Client: Which surface of this endonuclease III from Xanthobacteraceae does my antibody Fv cover?

The target is: MVTKRAQEICAVLVRLAAPDLSPKQLFDAVRQEFPDATRKEIVRAAFLAVITTADADCNKARKLQSFALAERPVAGTEI

The starting Fv is: VH: EVQLVQSGAEVKKPGSSVKVSCKASGYTFNSYSINWVRQAPGQGLEWMGEIYLGVDEEFYAQKFQGRVTITADKSTSTAYMELSSLRSEDTAVYYCARSEVISLENRGLDYWGQGTTVTVSS VL: DIQMTQSPSSLSASVGDRVTITCRISENIDKYLAWYQQKPGKAPKLLIYAADKLEDGVPSRFSGSGSGTDFTLTISSLQPEDFATYYCQHSYGDSATFGQGTKLEIK

Backbone model:
């Protein structure tokens, strides 16, 4: 289910993801626009962005998926 | 024809686990999430979590984090919800319901399974 | 935590009446709200999504309005088959939450 928060972060992720932007740079850029966003919220929005970009831009979708997997909390470390 | 068909009723003892299935048909499975919602007798609806079928990633309500596991089998178009460490207050009807996610609109839970009654008693 | 208050908790009305049910949320959720109808022994049925959009196959006597924190479901001319419990649902952040429900009884 698409939440208001996830849609907002998703739009920023789709706009900012680029081949030359590192996962850390992308994460920091999202935190600059959403200072109170949790890692869980950002990861959820990133997976949503993968789903919505997969047909139109597979390089961007791959980048967003790699980002989401890299930022996904390890079990029991969620904050 | 969209259908969500759930597994049958279960009677469980406290401390055990239950796993409910939800078989989907009649639509593009990967364009939706499957949500799990429960309803205790005489009570309201309670969202438990969801799985994004396009990426096979799940998210849980904080209340259920650590006790609920949501999975899916894309080859059979079936989602599963497992609730562990059952207590009497987990007695409820458990529903699966889908939500369209690919349009980025809040489309709500547009189709629901028939519900699965889980009774937890000593 | 986001609080949601649905009111009234129950009401009784006659066929042909206009009824309104309200849902108030503690934070701005834009139009990320849905309304459901549930009859005894049945799964909920989606009526309204995105606050004011009518789901296909739902009678036009149902309408939704609101944005932000205050939302209303209206039934313009109550029919005997509208006896049910009604729920609002918001989605915000990591979770989705249902209101506590409004039981509508038809005289």
């Amino acid at each position: 289910m698409v939440t208001k928060r996830a849609q907002e972060i998703c739009a920023v992720l789709v706009r900012l993801a680029a081949p030359d932007l590192s996962p850390k740079q992308l994460f920091d850029a999202v935190r600059q626009e959403f200072p109170d966003a949790t890692r869980k919220e950002i990861v959820r929005a990133a997976f949503l962005a993968v789903i919505t970009t997969a047909d139109a831009d597979c390089n961007k979708a791959r980048k967003l998926q790699s980002f989401a997997l890299a930022e996904r909390p390890v079990a029991g470390t969620e904050i | 024809e969209v259908q969500l068909v759930q597994s049958g009723a279960e009677v469980k003892k406290p401390g055990s686990s239950v796993k409910v299935s939800c078989k989907a048909s009649g639509y593009t499975f990967n364009s939706y999430s499957i949500n799990w919602v429960r309803q205790a007798p005489g009570q309201g609806l309670e969202w438990m979590g969801e799985i994004y079928l396009g990426v096979d990633e799940e998210f849980y309500a904080q209340k259920f984090q650590g006790r609920v596991t949501i999975t899916a089998d894309k080859s059979t178009s079936t989602a599963y919800m497992e609730l562990s460490s059952l207590r009497s207050e987990d007695t409820a009807v458990y529903y699966c319901a889908r939500s369209e996610v690919i349009s980025l609109e809040n489309r709500g839970l547009d189709y629901w399974g028939q519900g699965t009654t889980v009774t937890v008693s000593s | 935590d986001i609080q949601m208050t649905q009111s009234p908790s129950s009401l009784s009305a006659s066929v042909g009446d206009r009824v309104t049910i309200t849902c108030r949320i503690s934070e701005n959720i834009d139009k990320y709200l849905a309304w459901y109808q549930q009859k005894p022994g049945k799964a909920p049925k989606l009526l309204i999504y995105a606050a004011d959009k009518l789901e296909d196959g739902v009678p036009s006597r149902f309408s939704g309005s609101g944005s932000g924190t205050d939302f209303t479901l209206t039934i313009s001319s109550l029919q005997p088959e509208d006896f049910a419990t009604y729920y609002c649902q918001h989605s915000y952040g990591d979770s989705a939450t249902f209101g506590q429900g409004t039981k509508l009884e038809i005289k």

Consultant: It covers the target's N-terminal stretch, Met1 to Lys4, a helical face bearing Lys40, Arg44, Phe47, Leu48 and Ile51, and Arg72 in a loop. Numbering runs sequentially along each chain. All structures and shifts in binding here are a computer model's predictions, not measurements. Each mutant is built on and compared with the incumbent, the best design so far.

Client: What about heavy p.Tyr52Leu, p.Glu100Arg and p.Val101Arg? Tyr52 hydrogen-bonds to target Met1 and Arg44 and rests against Arg44, Leu48 and Ile51. Glu100 grazes target Val2, and Val101 meets Met1, Val2 and Ile51.

Consultant: The mutant is predicted to bind more weakly, and has no reliable placement. Leucine lacks tyrosine's hydroxyl, and arginine puts charge among nonpolar neighbours, so either could contribute.

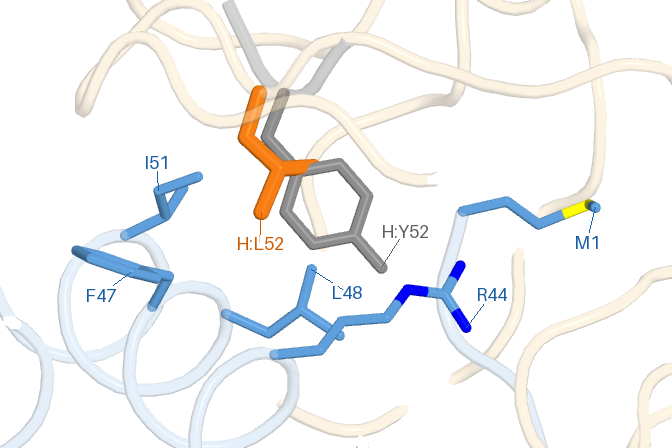
Heavy p.Tyr52Leu near target Met1, Arg44, Leu48 and Ile51, with the old side chain gray, the new one orange and target residues blue. Here and below, any dashes link polar atoms that lie close in one sampled model; a bond that most other predictions lack is treated as absent in the text.

Client: And heavy p.Glu57Met and p.Ser99Thr with light p.Gly93Ser? Glu57 touches target Phe47 and forms a salt bridge with Arg72, Ser99 touches Met1, and Gly93's backbone bonds to Thr3.

Consultant: Predicted binding is about the same, so the incumbent stays. Heavy Met57 moves to target Lys40 and Val43, while the other substitutions preserve their contacts. Gains and losses elsewhere may cancel: heavy Ile102 picks up target Ile51, for instance, as heavy Val55 loses it.

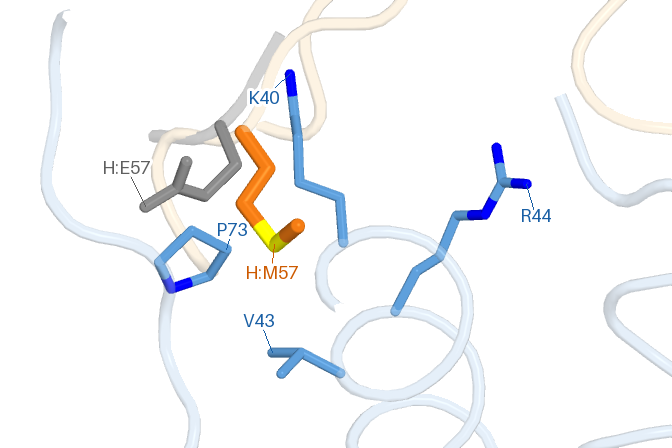
Heavy p.Glu57Met near target Lys40, Val43 and Arg44, with the old binder laid onto the new pose.

Client: What does light p.Gly93Ala do alone, given that backbone bond to target Thr3?

Consultant: It is expected to make no real difference and is not kept. The bond persists, as with serine, suggesting that a small side chain fits without disturbing the backbone.

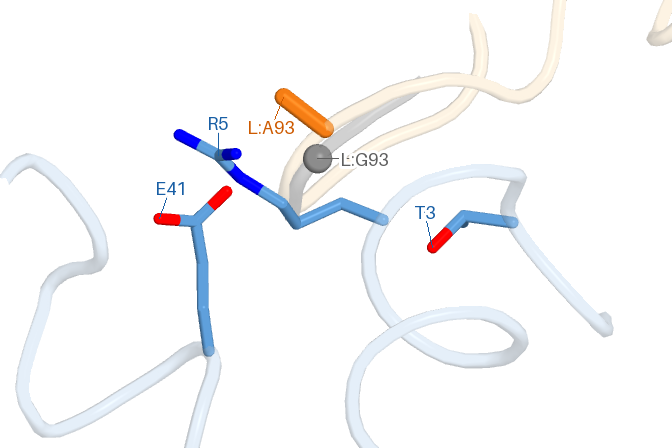
Light p.Gly93Ala beside target Thr3, Arg5 and Glu41.

Client: Take heavy p.Glu50Tyr and p.Asn106Lys with light p.Asp94Trp. Glu50 bonds to target Met1's backbone and pairs with Arg44, Asn106 bonds to Val2's backbone, and Asp94's backbone bonds to Arg44.

Consultant: These are expected to hurt, and the pose becomes uncertain. Trading acids for bulky rings beside target Arg44 plausibly spoils both charge and fit, though no substitution is isolated.

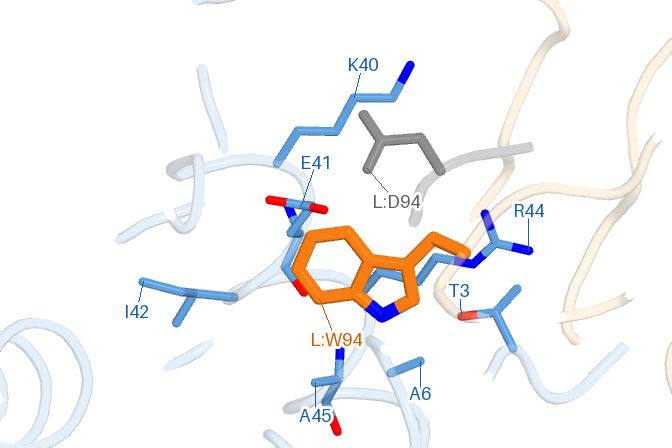
Light p.Asp94Trp near target Lys40, Glu41 and Arg44, with the mutant laid onto the earlier design's pose.

Client: How about heavy p.Val101Ile and p.Ile102Val with light p.Lys31Asp? Val101 contacts target Met1, Val2 and Ile51, Ile102 skims Ile51 and Thr52, and Lys31 has no lasting contact.

Consultant: The combination is predicted to weaken binding. No dependable pose emerges, and the old contacts don't explain why.

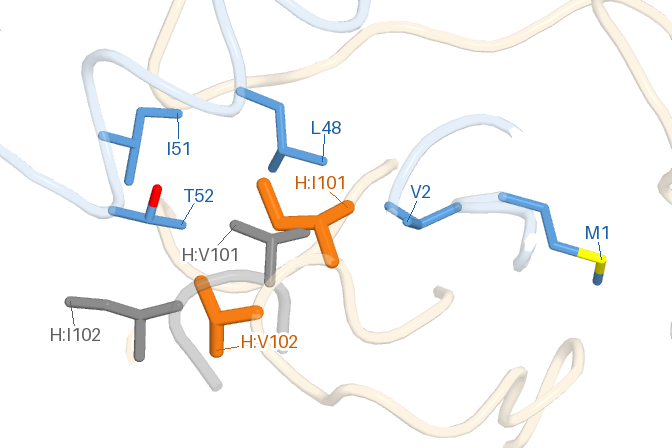
Heavy p.Val101Ile and p.Ile102Val near target Met1, Val2, Ile51 and Thr52.

Client: Consider heavy p.Tyr52Met and p.Glu58Ser with light p.Tyr32Arg. Tyr52 links target Met1 with the Arg44 helix, Glu58 pairs with Arg72, and Tyr32 lies along Val2, Thr3 and Lys4.

Consultant: Weaker binding is predicted, again without a trustworthy pose. Aromatic packing and a salt bridge are given up together, and the new arginine may repel target Lys4.

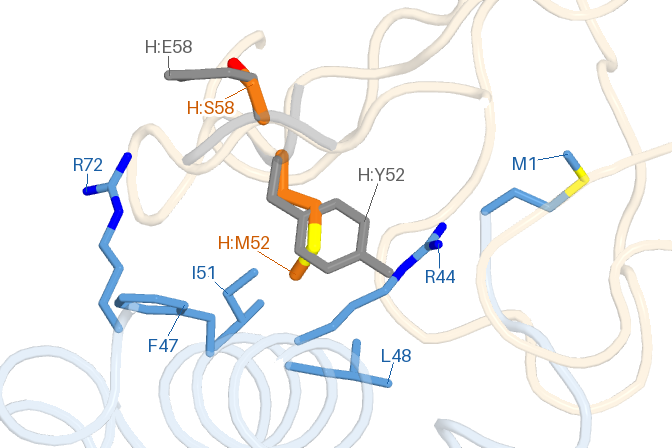
Heavy p.Tyr52Met and p.Glu58Ser near target Met1, Arg44 and Arg72, with the mutant laid onto the earlier design's pose.

Client: What of heavy p.Gly54Arg with p.Glu100Asp? Gly54 only brushes target Ile51, and Glu100 only brushes Val2.

Consultant: This mutant is predicted to bind far more tightly and becomes the incumbent. Heavy Arg54 lies against target Ile51 and forms a salt bridge with Asp55, while heavy Asp100 remains marginal. Light Tyr92 gains backbone-to-backbone hydrogen bonds with target Lys4 and Arg5, though heavy Tyr60 loses its bond to Lys40. Arginine's long stem and charged tip seem suited to a hydrophobic patch beside an acid, but the credit belongs to the pair.

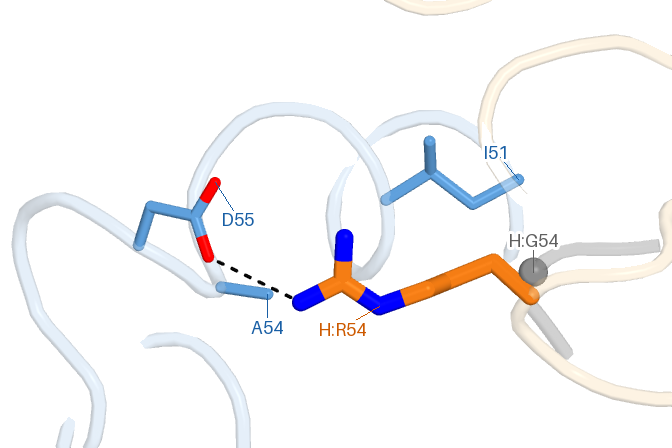
Heavy p.Gly54Arg beside target Ile51, Ala54 and Asp55.

Client: And heavy p.Glu57Asp with light p.Asn28Tyr and p.Ala96Trp? Glu57 touches target Phe47 and pairs with Arg72, Asn28 grazes Lys4, and Ala96 sits against Met1.

Consultant: They are expected to hurt badly, and the model cannot place the mutant with confidence. Tryptophan may crowd target Met1, or the shorter aspartate may fall short of Arg72.

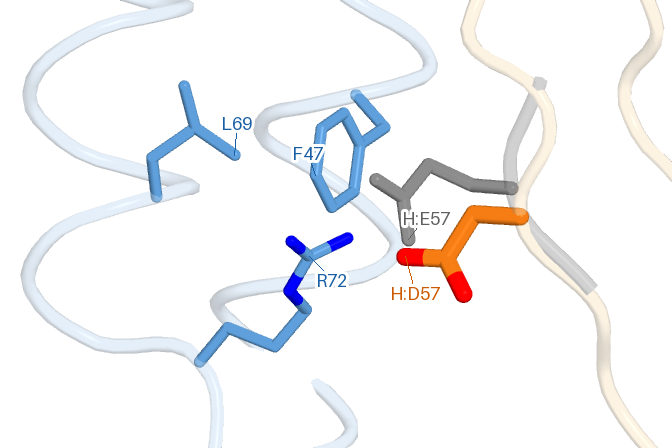
Heavy p.Glu57Asp near target Phe47, Leu69 and Arg72.

Client: What about heavy p.Glu57Gln alone, at that same contact with target Phe47 and Arg72?

Consultant: It is predicted to strengthen binding and is carried forward. Heavy Gln57 keeps target Phe47 and hydrogen-bonds to Arg72, while heavy Glu58 adds a backbone bond to that arginine. With Glu58 already supplying a countercharge, a neutral polar side chain of glutamate's length may fit better.

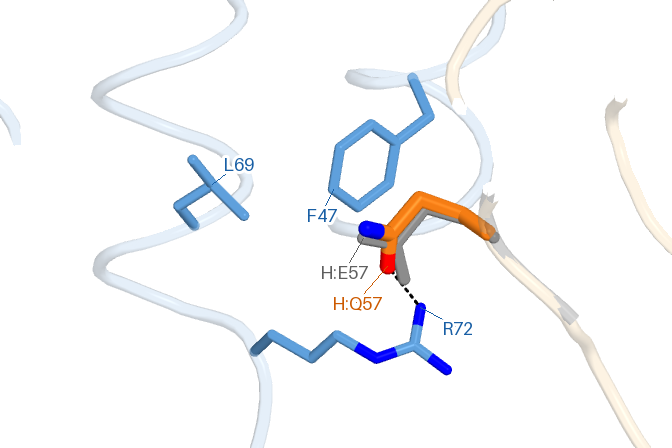
Heavy p.Glu57Gln near target Phe47, Leu69 and Arg72.

Client: Take light p.Asp30Glu with p.Ser91Glu. Asp30 leans on target Lys4, close to the like-charged Glu8. Ser91 touches Met1 and Thr3 and shares a backbone bond with Lys4.

Consultant: The pair is predicted to bind much more weakly, even though light Glu30 gains a salt bridge to target Lys4 and light Glu91 retains serine's contacts. Light Tyr92 loses its backbone bonds to target Lys4 and Arg5, and heavy Glu50 no longer rests on Met1. The longer acids may nudge the target's N-terminus out of position.

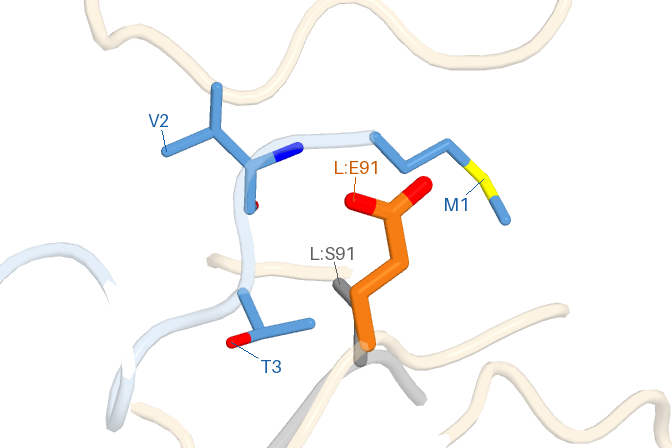
Light p.Ser91Glu beside target Met1, Val2 and Thr3.

Client: How does heavy p.Phe59Leu fare with light p.Gly93Tyr and p.Asp94Leu? Phe59 lies on target Arg44, Gly93's backbone bonds to Thr3, and Asp94 touches Lys40 and Glu41, its backbone bonding to Arg44.

Consultant: They are predicted to weaken binding sharply, leaving no credible pose. Tyrosine may be too large where alanine and serine fit, but losing a ring and an acid near target Arg44 could matter too.

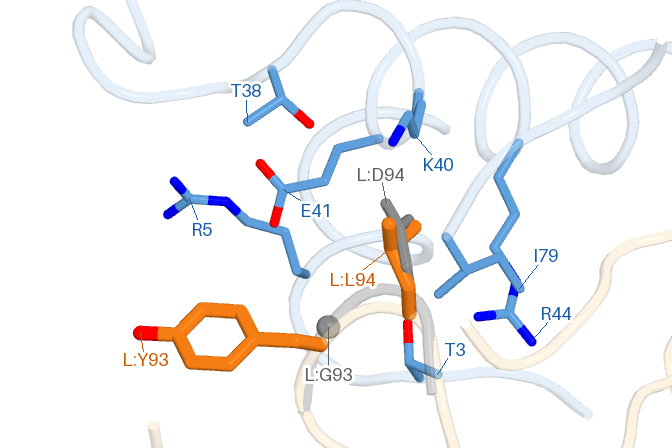
Light p.Asp94Leu and p.Gly93Tyr near target Thr3, Lys40, Glu41 and Arg44.

Client: And heavy p.Ser33Pro with p.Ser99Gly? Ser33 hydrogen-bonds to target Met1's backbone, and Ser99 rests against the same residue.

Consultant: This is expected to hurt a great deal. Neither new residue holds a contact, and heavy Val101 also lets go of target Met1. Both hydroxyls are gone, and proline and glycine can reshape loops, so the pocket around that methionine probably loosens.

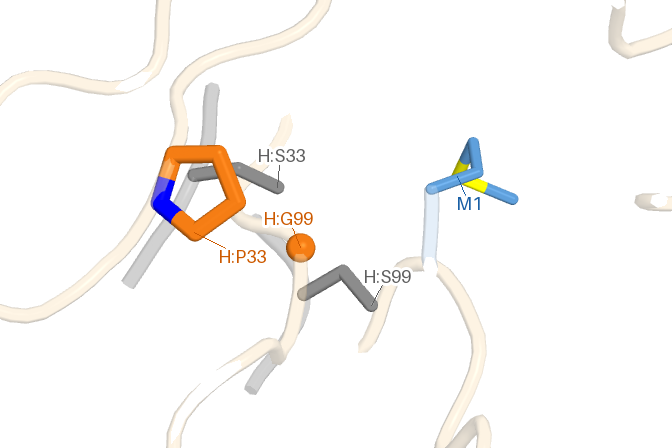
Heavy p.Ser99Gly and p.Ser33Pro around target Met1.

Client: What about light p.Tyr92Arg? The tyrosine lies against target Lys4 and Arg5, and its backbone bonds to those and to Thr3.

Consultant: It is predicted to weaken binding. Light Arg92 finds a salt bridge with target Glu41, but sits near the like-charged Arg5 and loses the tyrosine's contacts. A neutral ring apparently suits this basic stretch better.

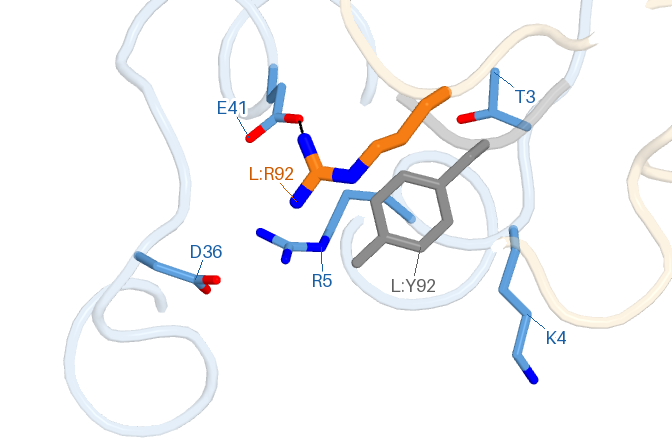
Light p.Tyr92Arg near target Thr3, Lys4, Arg5 and Glu41.

Client: And light p.Tyr32Val, where the ring covers target Thr3 and Lys4?

Consultant: That mutant is predicted to bind more weakly. Valine reaches only target Lys4, and light Tyr92 loses its backbone bonds to Lys4 and Arg5. The broad ring probably steadies the target's chain for that pairing.

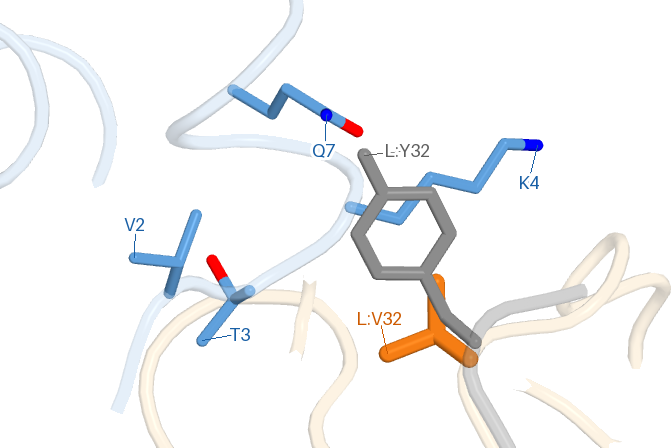
Light p.Tyr32Val near target Val2, Thr3, Lys4 and Gln7.

Client: What does light p.Asp30Ile do? The aspartate touches target Lys4, with Glu8 nearby.

Consultant: It is expected to hurt severely. Isoleucine still touches target Lys4 and removes the like-charge pairing, while light Tyr92 slips off Arg5. Those changes hardly explain so large a drop. Since the glutamate-containing mutant also fares poorly, a short polar side chain may matter here.

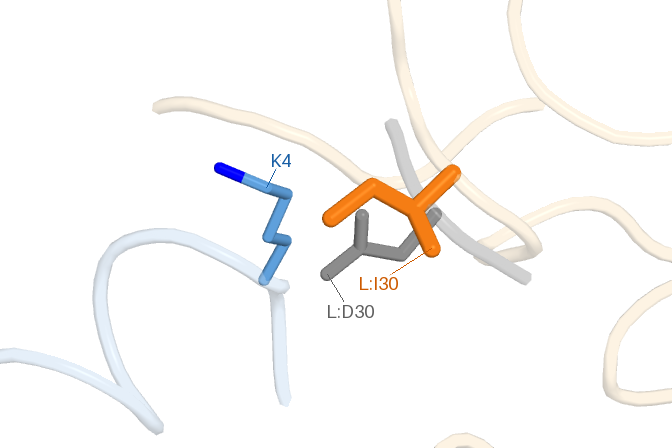
Light p.Asp30Ile beside target Lys4.

Client: How about heavy p.Val101Ile and p.Ile102Val with light p.Leu33Phe? Val101 now touches target Met1 and Val2, Ile102 skims Ile51 and Thr52, and Leu33 has no stable contact.

Consultant: These are expected to help, giving a new incumbent. Heavy Ile101 touches only target Met1, heavy Val102 grazes Ile51, and light Phe33 stays off the target, so contacts don't explain the gain. The same heavy substitutions appear in the earlier mutant predicted to be weaker, but both the light substitution and the background differ, so none earns individual credit.

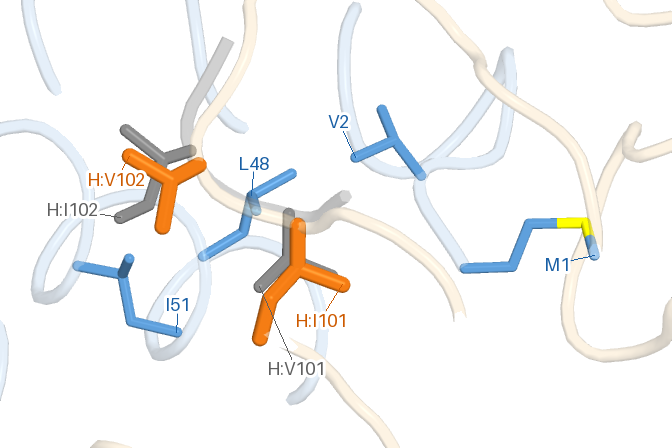
Heavy p.Val101Ile and p.Ile102Val near target Met1, Val2, Leu48 and Ile51.

Client: Which design is best overall?

Consultant: That one, with heavy p.Gly54Arg, p.Glu57Gln, p.Glu100Asp, p.Val101Ile and p.Ile102Val, plus light p.Leu33Phe. It is predicted to bind far more tightly than the start, with a confidently modelled interface.

Its sequence is: VH: EVQLVQSGAEVKKPGSSVKVSCKASGYTFNSYSINWVRQAPGQGLEWMGEIYLRVDQEFYAQKFQGRVTITADKSTSTAYMELSSLRSEDTAVYYCARSDIVSLENRGLDYWGQGTTVTVSS VL: DIQMTQSPSSLSASVGDRVTITCRISENIDKYFAWYQQKPGKAPKLLIYAADKLEDGVPSRFSGSGSGTDFTLTISSLQPEDFATYYCQHSYGDSATFGQGTKLEIK

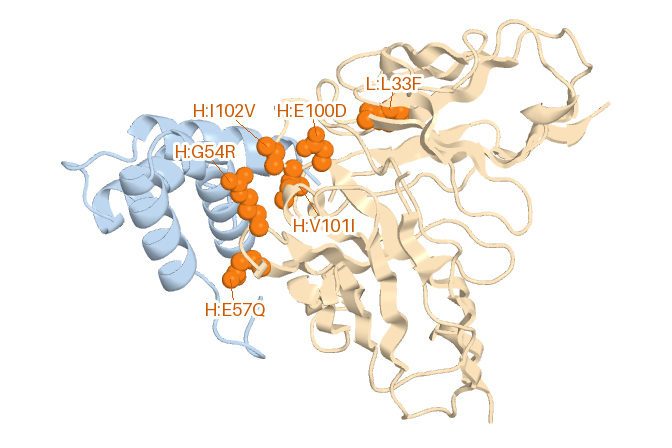
The whole final complex, with the target pale blue, the binder pale orange and side chains that differ from the start as orange spheres.

Client: So what does this target want from a binder?

Consultant: The predictions favor a snug pocket for target Met1, with hydrogen bonds from heavy Ser33, Glu50 and Tyr52 and packing from heavy Ser99 and Ile101. Along target Thr3 to Arg5, they favor aromatic rings at light 32 and 92, intact backbone pairing and aspartate at light 30.

On the helical face, the favored design sets heavy Glu50, Tyr52 and Phe59 against target Arg44, and heavy Val55 against Phe47 and Ile51. Heavy Arg54, introduced with Asp100, reaches target Asp55, while neutral heavy Gln57 and acidic Glu58 share target Arg72.

The predictions argue against stripping those light-chain rings or putting isoleucine at light 30. Less certainly, because the substitutions come in groups, they disfavor removing the polar groups around target Met1 and adding bulk at light 93, 94 or 96. A new salt bridge is no guarantee when the backbone bonds along the target's N-terminus are lost with it.